Researcher: The target is bacterial methylenetetrahydrofolate reductase: MGGVAIPERHIKKGDEHIRLFDKVDKGCSFFISQCVYSVNNTKDFLSDYYYTSIETDRDLVPIIFTLTPCGSLKTLQFMEWLGIDIPKWLNNDLKHSNDILSKSIDLCKNIAIEILDYSVTKNLPIGFNIESVAIRKEEIEASIELLKDIKGLMNR

The starting minibinder is: DLDYSLEMVKFLDDDGNVEVTFFMFFDDDDDGNFDEIAELALEVLEYAIELAKEDLDDDSKLVASVAFSFWRTSSSSALQVRVTAEVRR

Predicted complex (target, then binder):
């Protein structure tokens, strides 16, 4: 049974990892995150998750982090309409980019690398979910290339 | 060529929203299969959209998505593709 993890919620109370452990006690065997845009907030959450697991002698349950590429200003507006919380700096970087799709893919890849590099040092069980909300072939193909790149990084 | 399992779920609620979702599960042992998985995902997306369009009218909108999930544990690995087409009121 899967649950939802919200690393951004960790900023406020510092207890997202405790919520995950409570959900594990209720039968969750993996978690999927909401869209990740802040590496620092995610690392704060992952560090608390790791060290609390050591302190309490608990097994780490896999967390799958969601990355959502954005291929156009129209897609960006659509993501906002869906209620996806886009940081202002990211909105500005995409709006002013000469190639929005390429910029967004680079950002997603960099986020994945940072999360992966941190996770490897602690043997954290993680995965990635690349979700495209646009049906354009170009954006779907770019999401597949991102998946291939991330899978290659995870197999090193 | 591809060895995968496929599951289809169609849901229609009281408000007239229709959702068609396909789940495809692959063994994750062959990096050379991603191009074939991509073509399959696009074919399934087109079919999901055709099914959802049977309920599309002037008062509704089509929403579609494709998600690719990959994770690895000490004893297993998995690749899942989820294709969703939804008509929203």
């Amino acid at each position: 049974m899967g649950g939802v993890a919200i690393p951004e919620r960790h900023i406020k109370k510092g207890d997202e990892h405790i919520r995950l452990f409570d959900k594990v006690d209720k039968g969750c065997s993996f978690f999927i995150s909401q869209c990740v845009y802040s590496v620092n907030n995610t690392k704060d959450f992952l560090s608390d998750y790791y060290y609390t697991s050591i302190e309490t002698d608990r097994d780490l349950v896999p967390i799958i982090f969601t990355l959502t590429p954005c291929g156009s200003l129209k897609t960006l507006q659509f993501m906002e309409w869906l209620g996806i919380d886009i940081p202002k700096w990211l909105n500005n970087d995409l709006k002013h980019s000469n190639d929005i799709l390429s910029k967004s893919i680079d950002l997603c890849k960099n986020i994945a690398i940072e999360i992966l590099d941190y996770s490897v040092t602690k043997n954290l069980p993680i995965g990635f979910n690349i979700e495209s909300v646009a049906i354009r072939k170009e954006e779907i193909e770019a999401s597949i290339e991102l998946l291939k790149d991330i899978k290659g990084l995870m197999n090193r | 060529d591809l060895d995968y399992s496929l599951e289809m779920v169609k849901f229609l609620d009281d408000d007239g929203n229709v959702e068609v979702t396909f789940f495809m599960f692959f063994d994750d042992d062959d990096d050379g299969n991603f191009d074939e998985i991509a073509e399959l995902a696009l074919e399934v997306l087109e079919y999901a959209i055709e099914l959802a369009k049977e309920d599309l009218d002037d008062d509704s909108k089509l929403v579609a998505s494709v998600a690719f999930s990959f994770w690895r544990t000490s004893s297993s690995s998995a690749l899942q593709v989820r294709v969703t087409a939804e008509v929203r009121r």

Modeller: Every structure and outcome here is a computed prediction, untested by experiment.

Researcher: The first step makes F68Y, S69R and F70L in the binder's third strand. What happens?

Modeller: The starting design has no reliable pose, so the old residues have no contacts to describe. The variant is predicted to bind worse. It finds no dependable placement either, which leaves the drop unexplained, and the start remains the running best.

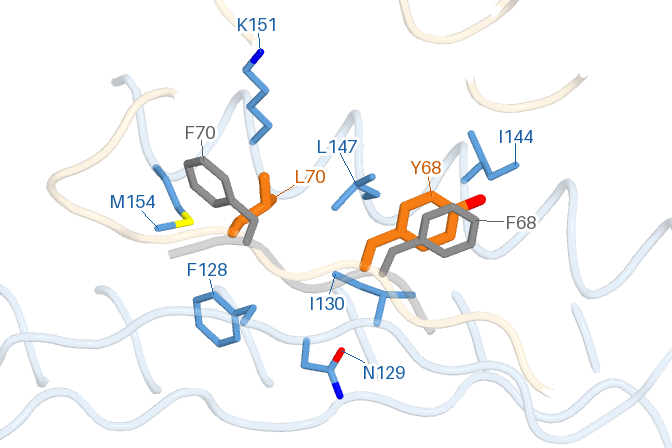
F70L and F68Y near target Phe128, Ile144 and Leu147, with old side chains gray, new ones orange and target residues blue. Here and below, any dashes link polar atoms that lie close in one sampled model; only those that persist from model to model count as bonds in the text.

Researcher: What about A38D and A52V in the second helix, with F70W in the third strand, again with no known contacts?

Modeller: Predicted affinity rises, and all three are kept. A pose emerges in which Trp70 pairs its backbone with the target's Phe128 and lies against Leu147, Lys151 and Met154. Asp38 touches target Ile144, though near the like-charged Glu141, while Val52 makes no lasting contact. The broad indole ring plausibly anchors the strand against the target's helix, but its effect is not isolated.

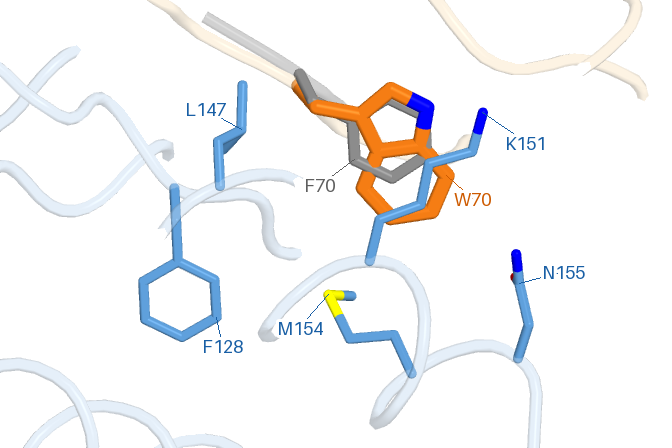
F70W with target Phe128, Leu147, Lys151 and Met154.

Researcher: Next are S65V, F68H and W71M, along that strand. Ser65 touches target Val133, and Trp71 rests on Pro62 and Ile64. Phe68 pairs its backbone with target Ile130 and packs against Ile140, Ser143 and Ile144.

Modeller: This variant is predicted to bind far worse, with no reliable pose. A smaller, polar histidine probably suits that largely hydrophobic patch poorly, and methionine lacks tryptophan's flat face.

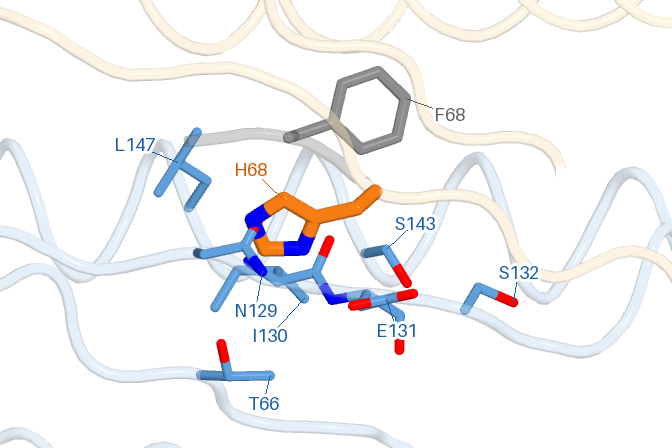
F68H overlaid on the earlier pose, near target Ile130, Ser143 and Leu147.

Researcher: And A67V, F68D and R72L? Ala67 touches target Glu131, Phe68 occupies the same patch, and Arg72 hydrogen-bonds to Asn155.

Modeller: Predicted affinity falls sharply, and the pose dissolves. Burying an aspartate among isoleucines is likely costly, and leucine's side chain cannot hydrogen-bond to Asn155.

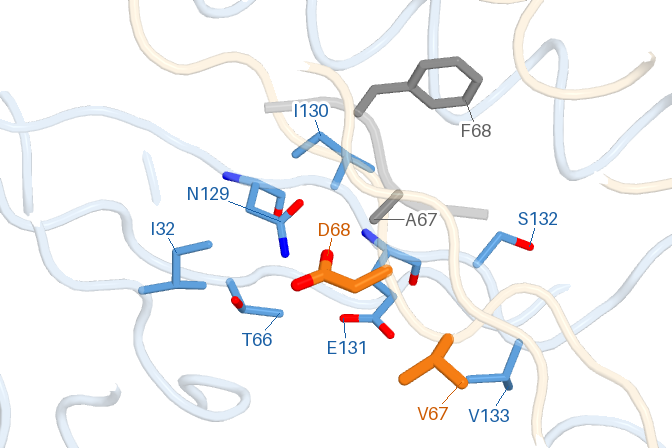
F68D and A67V overlaid on the earlier pose, near target Asn129, Ile130 and Glu131.

Researcher: Take G32D and A67S. Gly32, in the first helix, has no steady contact, and Ala67 still sits against target Glu131.

Modeller: The pair is predicted to bind better and joins the running best. Ser67 keeps that contact and adds a hydrogen bond to target Asn129, so a small hydroxyl seems to suit this polar stretch. Asp32 stays off the target. Elsewhere, binder Asp28 loses a salt bridge with Lys151, and binder Asp35 approaches the like-charged Glu145.

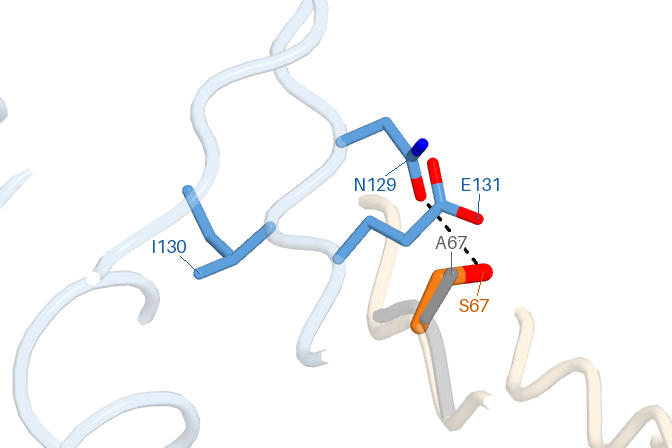
A67S beside target Asn129 and Glu131.

Researcher: How do V63E, S67N and S69H fare? Val63 packs against target Phe78 and Leu82, and both serines hydrogen-bond to Asn129.

Modeller: They are predicted to bind much worse, with no trustworthy placement. Glutamate brings charge to a greasy contact, and the larger replacements for serine may not fit its hydrogen-bonding geometry.

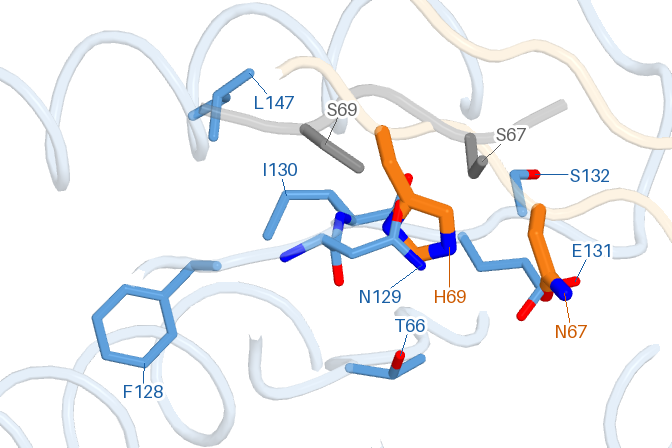
S69H and S67N overlaid on the earlier pose, near target Asn129 and Glu131.

Researcher: Consider F34Y, L42M and K61F. Phe34, in the first helix, lies against target Ile144, Leu147, Lys148 and Lys151. Leu42, in the second, touches Lys137 and Ile140, and the loop residue Lys61 touches Trp81.

Modeller: A large fall in predicted affinity follows, and the pose is lost. Tyrosine's hydroxyl may be hard to accommodate against the target's helix, though either other edit could be responsible.

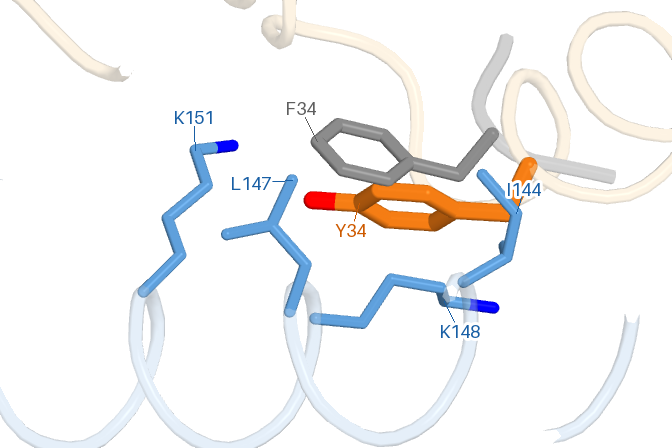
F34Y overlaid on the earlier pose, with target Ile144, Leu147, Lys148 and Lys151.

Researcher: What of F11E and L42R? Phe11, in the first strand, is off the interface, and Leu42 touches target Lys137 and Ile140.

Modeller: Predicted affinity rises, so both carry forward. Arg42 keeps those contacts, presumably through its long aliphatic stem, despite sharing Lys137's charge. Glu11 makes none. Binder Arg72 gains backbone pairing with Ile126, and Asp31 now touches Lys148. Binder Asp35 leaves both the repulsive Glu145 and its salt bridge with Lys148, and Ile37 leaves Ile144. The benefit may lie in this resettling.

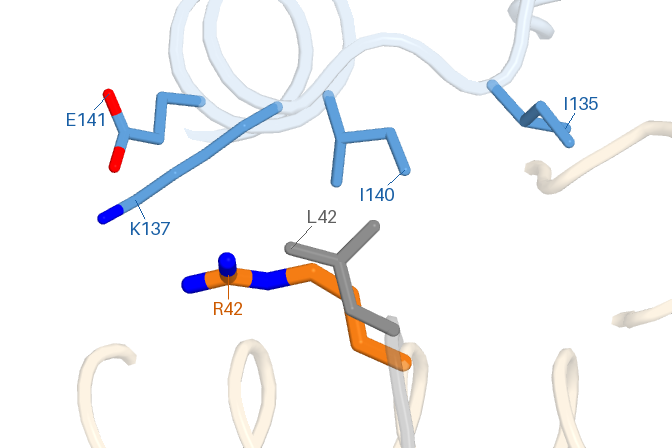
L42R with target Lys137, Ile140 and Glu141.

Researcher: Then L6K and S65I? Leu6, in the first strand, has no steady contact, and Ser65 only grazes target Glu131, Ser132 and Val133.

Modeller: The result is predicted to bind far worse and has no settled pose. Isoleucine might crowd the target's strand, as valine may have earlier, but such light contacts explain little.

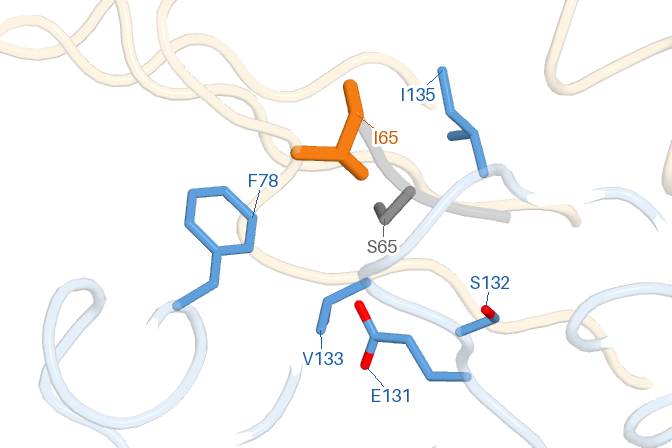
S65I overlaid on the earlier pose, near target Glu131, Ser132 and Val133.

Researcher: Now S65A, R72K and R88M. Ser65 is as before, and the loop residue Arg88 brushes target Trp81 and Leu82. Arg72 pairs with Ile126, packs against Met154, and hydrogen-bonds to Asn155 and the Met154 backbone.

Modeller: Predicted affinity falls steeply, with no credible pose. Alanine is small, so crowding cannot explain every Ser65 variant. The serine's hydroxyl may matter, or the accompanying edits may be the cause.

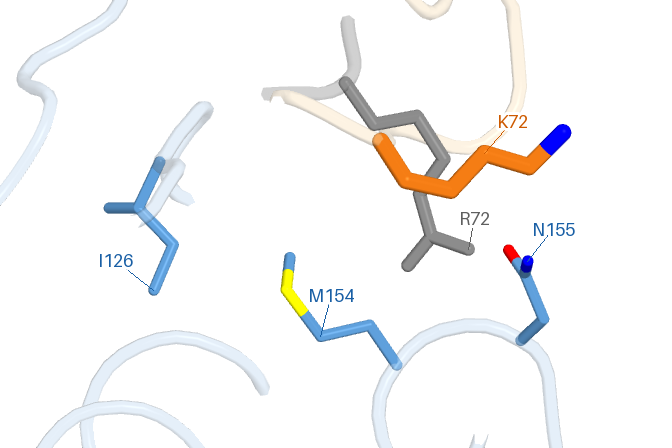
R72K overlaid on the earlier pose, with target Ile126, Met154 and Asn155.

Researcher: What do D31Y, F34Y and R88N do? Asp31, in the first helix, touches target Lys148 and forms a salt bridge with Lys151. Phe34 and Arg88 sit as before.

Modeller: They too are predicted to bind far worse, and the placement becomes uncertain. Tyr31 cannot supply the negative charge that complements Lys151. Tyr34 features in another loss, though again not alone.

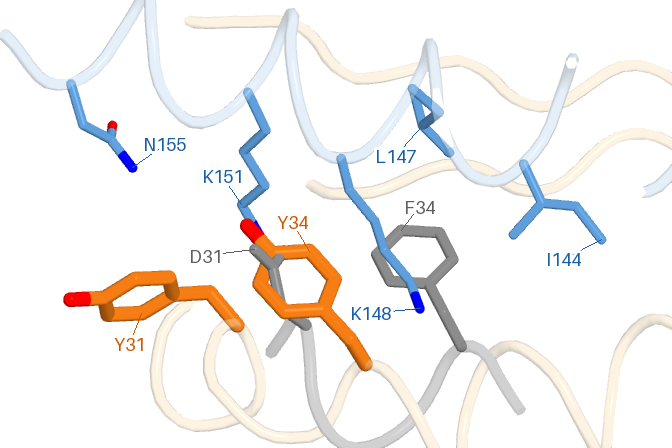
F34Y and D31Y near target Leu147, Lys148 and Lys151.

Researcher: And A64V, S67E and F68N? Ala64 skims target Ser132, Val133 and Ile135, Ser67 bonds to Asn129 beside Glu131, and Phe68 covers Ile140, Ser143 and Ile144.

Modeller: Predicted affinity falls a long way, and no pose holds. Glu67 would probably repel Glu131, while Asn68 is another polar substitute for a ring in hydrophobic surroundings.

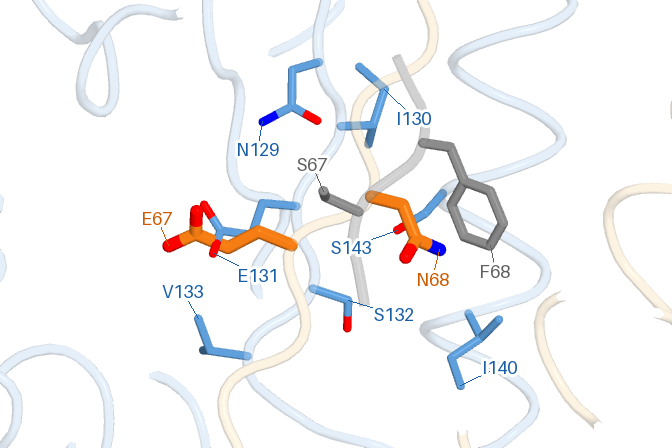
F68N and S67E overlaid on the earlier pose, near target Asn129, Glu131 and Ile140.

Researcher: Take D29R, F34N and W70M. Asp29, in a loop, bonds through its backbone to target Lys151, and Phe34 lies on the same target helix. Trp70 pairs with Phe128 and covers Leu147, Lys151, Met154 and Asn155.

Modeller: This design is predicted to bind much worse and lacks a dependable pose. Removing both rings probably strips away considerable packing, and Arg29 brings positive charge toward a lysine.

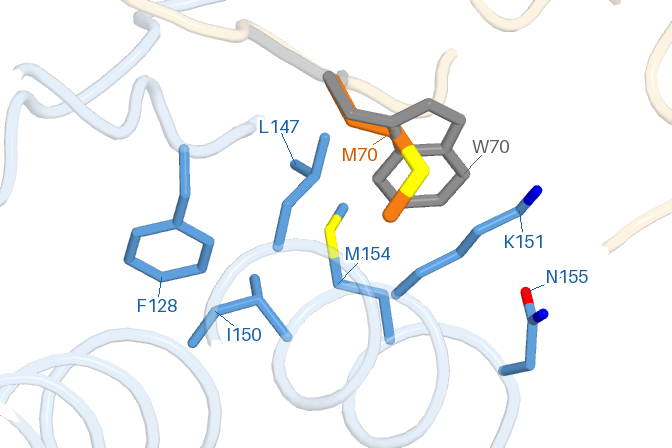
W70M with target Phe128, Leu147, Lys151 and Met154.

Researcher: How about L6K, D55E and R72K? Leu6 and the second helix's Asp55 are off the interface, while Arg72 engages target Ile126, Met154 and Asn155.

Modeller: Predicted affinity rises, making this the running best. Lys72 keeps the Met154 packing and Asn155 bond but gives up the bonds to the target's backbone. Lys6 and Glu55 make no steady contact. On the binder's helices, Asp31 gains a bond to Asn155, Asp35 a salt bridge with Lys151, and Ile37 packing on Leu147. In exchange, Asp29 leaves Lys151, Asp31 leaves Lys148 and Phe34 leaves Ile144.

The new polar contacts may explain the gain. L6K and R72K each appeared earlier beside a Ser65 edit, which strengthens the suspicion that the serine matters.

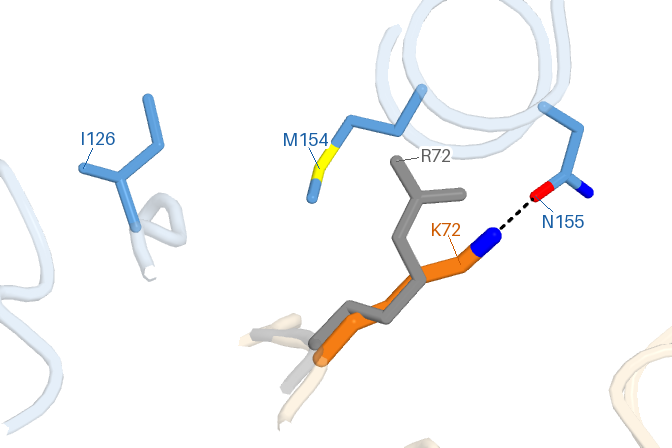
R72K with target Ile126, Met154 and Asn155.

Researcher: Next come E46D in the second helix, with Q80L and E86R in the fourth strand. None of the old residues steadily touches the target.

Modeller: The variant is predicted to bind far worse. The new residues make no contact either, yet the Asp31–Asn155, Asp35–Lys151 and Ile37–Leu147 contacts between binder and target vanish. Binder Asp29 returns to Lys151, and Phe34 gains Ile144 and Leu147. The effect appears indirect, and its cause is unclear.

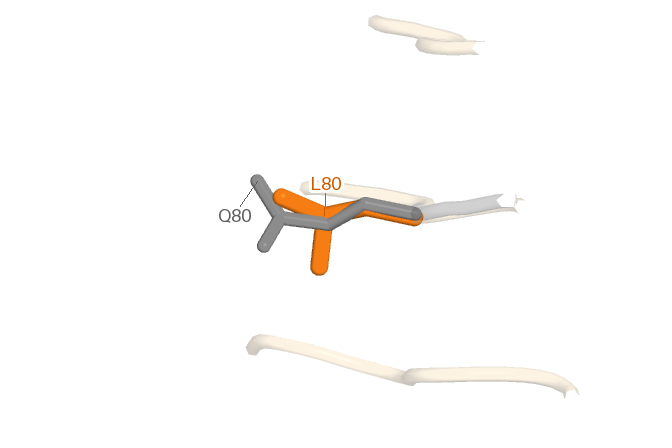
Q80L, with no target residue close enough to show.

Researcher: What about S74P, in a loop, with E86R? Neither position has a steady contact.

Modeller: Predicted affinity falls heavily, and the pose is lost. Proline could constrain the loop following the pairing strand, and the charge reversal at 86 is shared with the previous step. Contacts cannot decide between them.

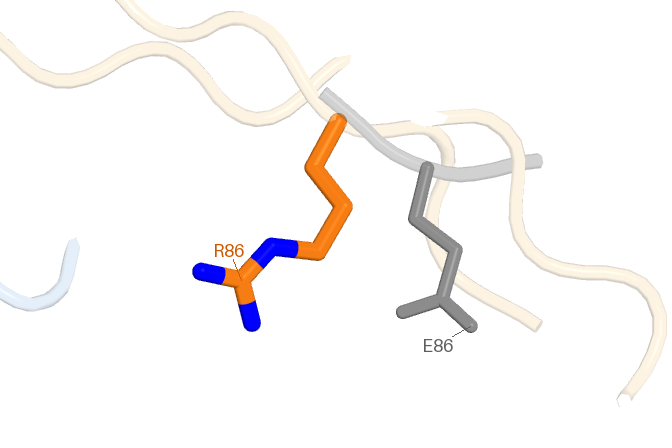
E86R overlaid on the earlier pose, with no target residue nearby.

Researcher: And M24I with D27A, in the second strand, both off the interface?

Modeller: They are predicted to bind much worse. Neither new residue reaches the target, but binder Asp35 loses its salt bridge with Lys151, and Ile37 loses Leu147 and Lys148, while Phe34 picks up Lys148. A change in how the fold supports the helices is a possible cause.

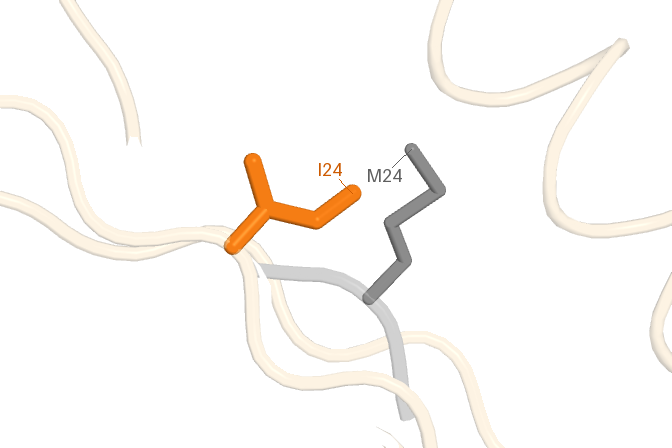
M24I, with the old binder overlaid on the new pose and no target residue nearby.

Researcher: Which design is best overall?

Modeller: The one carrying L6K, F11E, G32D, A38D, L42R, A52V, D55E, A67S, F70W and R72K. It has a confident modelled interface and is predicted to bind far better than the start: DLDYSKEMVKELDDDGNVEVTFFMFFDDDDDDNFDEIDELAREVLEYAIELVKEELDDDSKLVASVSFSWWKTSSSSALQVRVTAEVRR

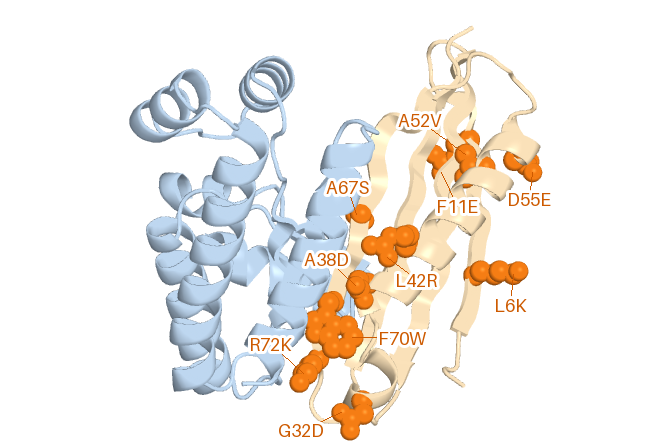
The final complex, with the target pale blue, the binder pale orange and side chains that differ from the start as orange spheres.

Researcher: So what does this target want?

Modeller: The predictions favor a binder strand that extends the target's sheet, with Val66, Phe68 and Trp70 pairing to target Ser132, Ile130 and Phe128. On one face, the aromatic Phe68 and Trp70 cover the target's helix from Ser143 to Met154. On the other, small hydroxyls at 67 and 69 bond to Asn129, and Trp71 rests on Pro62 and Ile64. Binder Val63 and Val66 cover Ile135, and Lys72 reaches Met154 and Asn155.

Binder Phe34, Ile37 and Leu79 add hydrophobic packing around target Leu147 and Lys151. Complementary charges surround this core: binder Asp31 and Asp35 meet Lys151, Asp38 meets Lys148 despite the nearby Glu145, Arg42 meets Glu141, and Arg82 meets Glu131.

The predictions argue against polar replacements for Phe34 or Phe68, smaller residues at 70, larger ones at 67 or 69, and replacing Ser65, although each was tried only alongside other edits. Positions away from the target also call for care, since edits there can bring large predicted losses.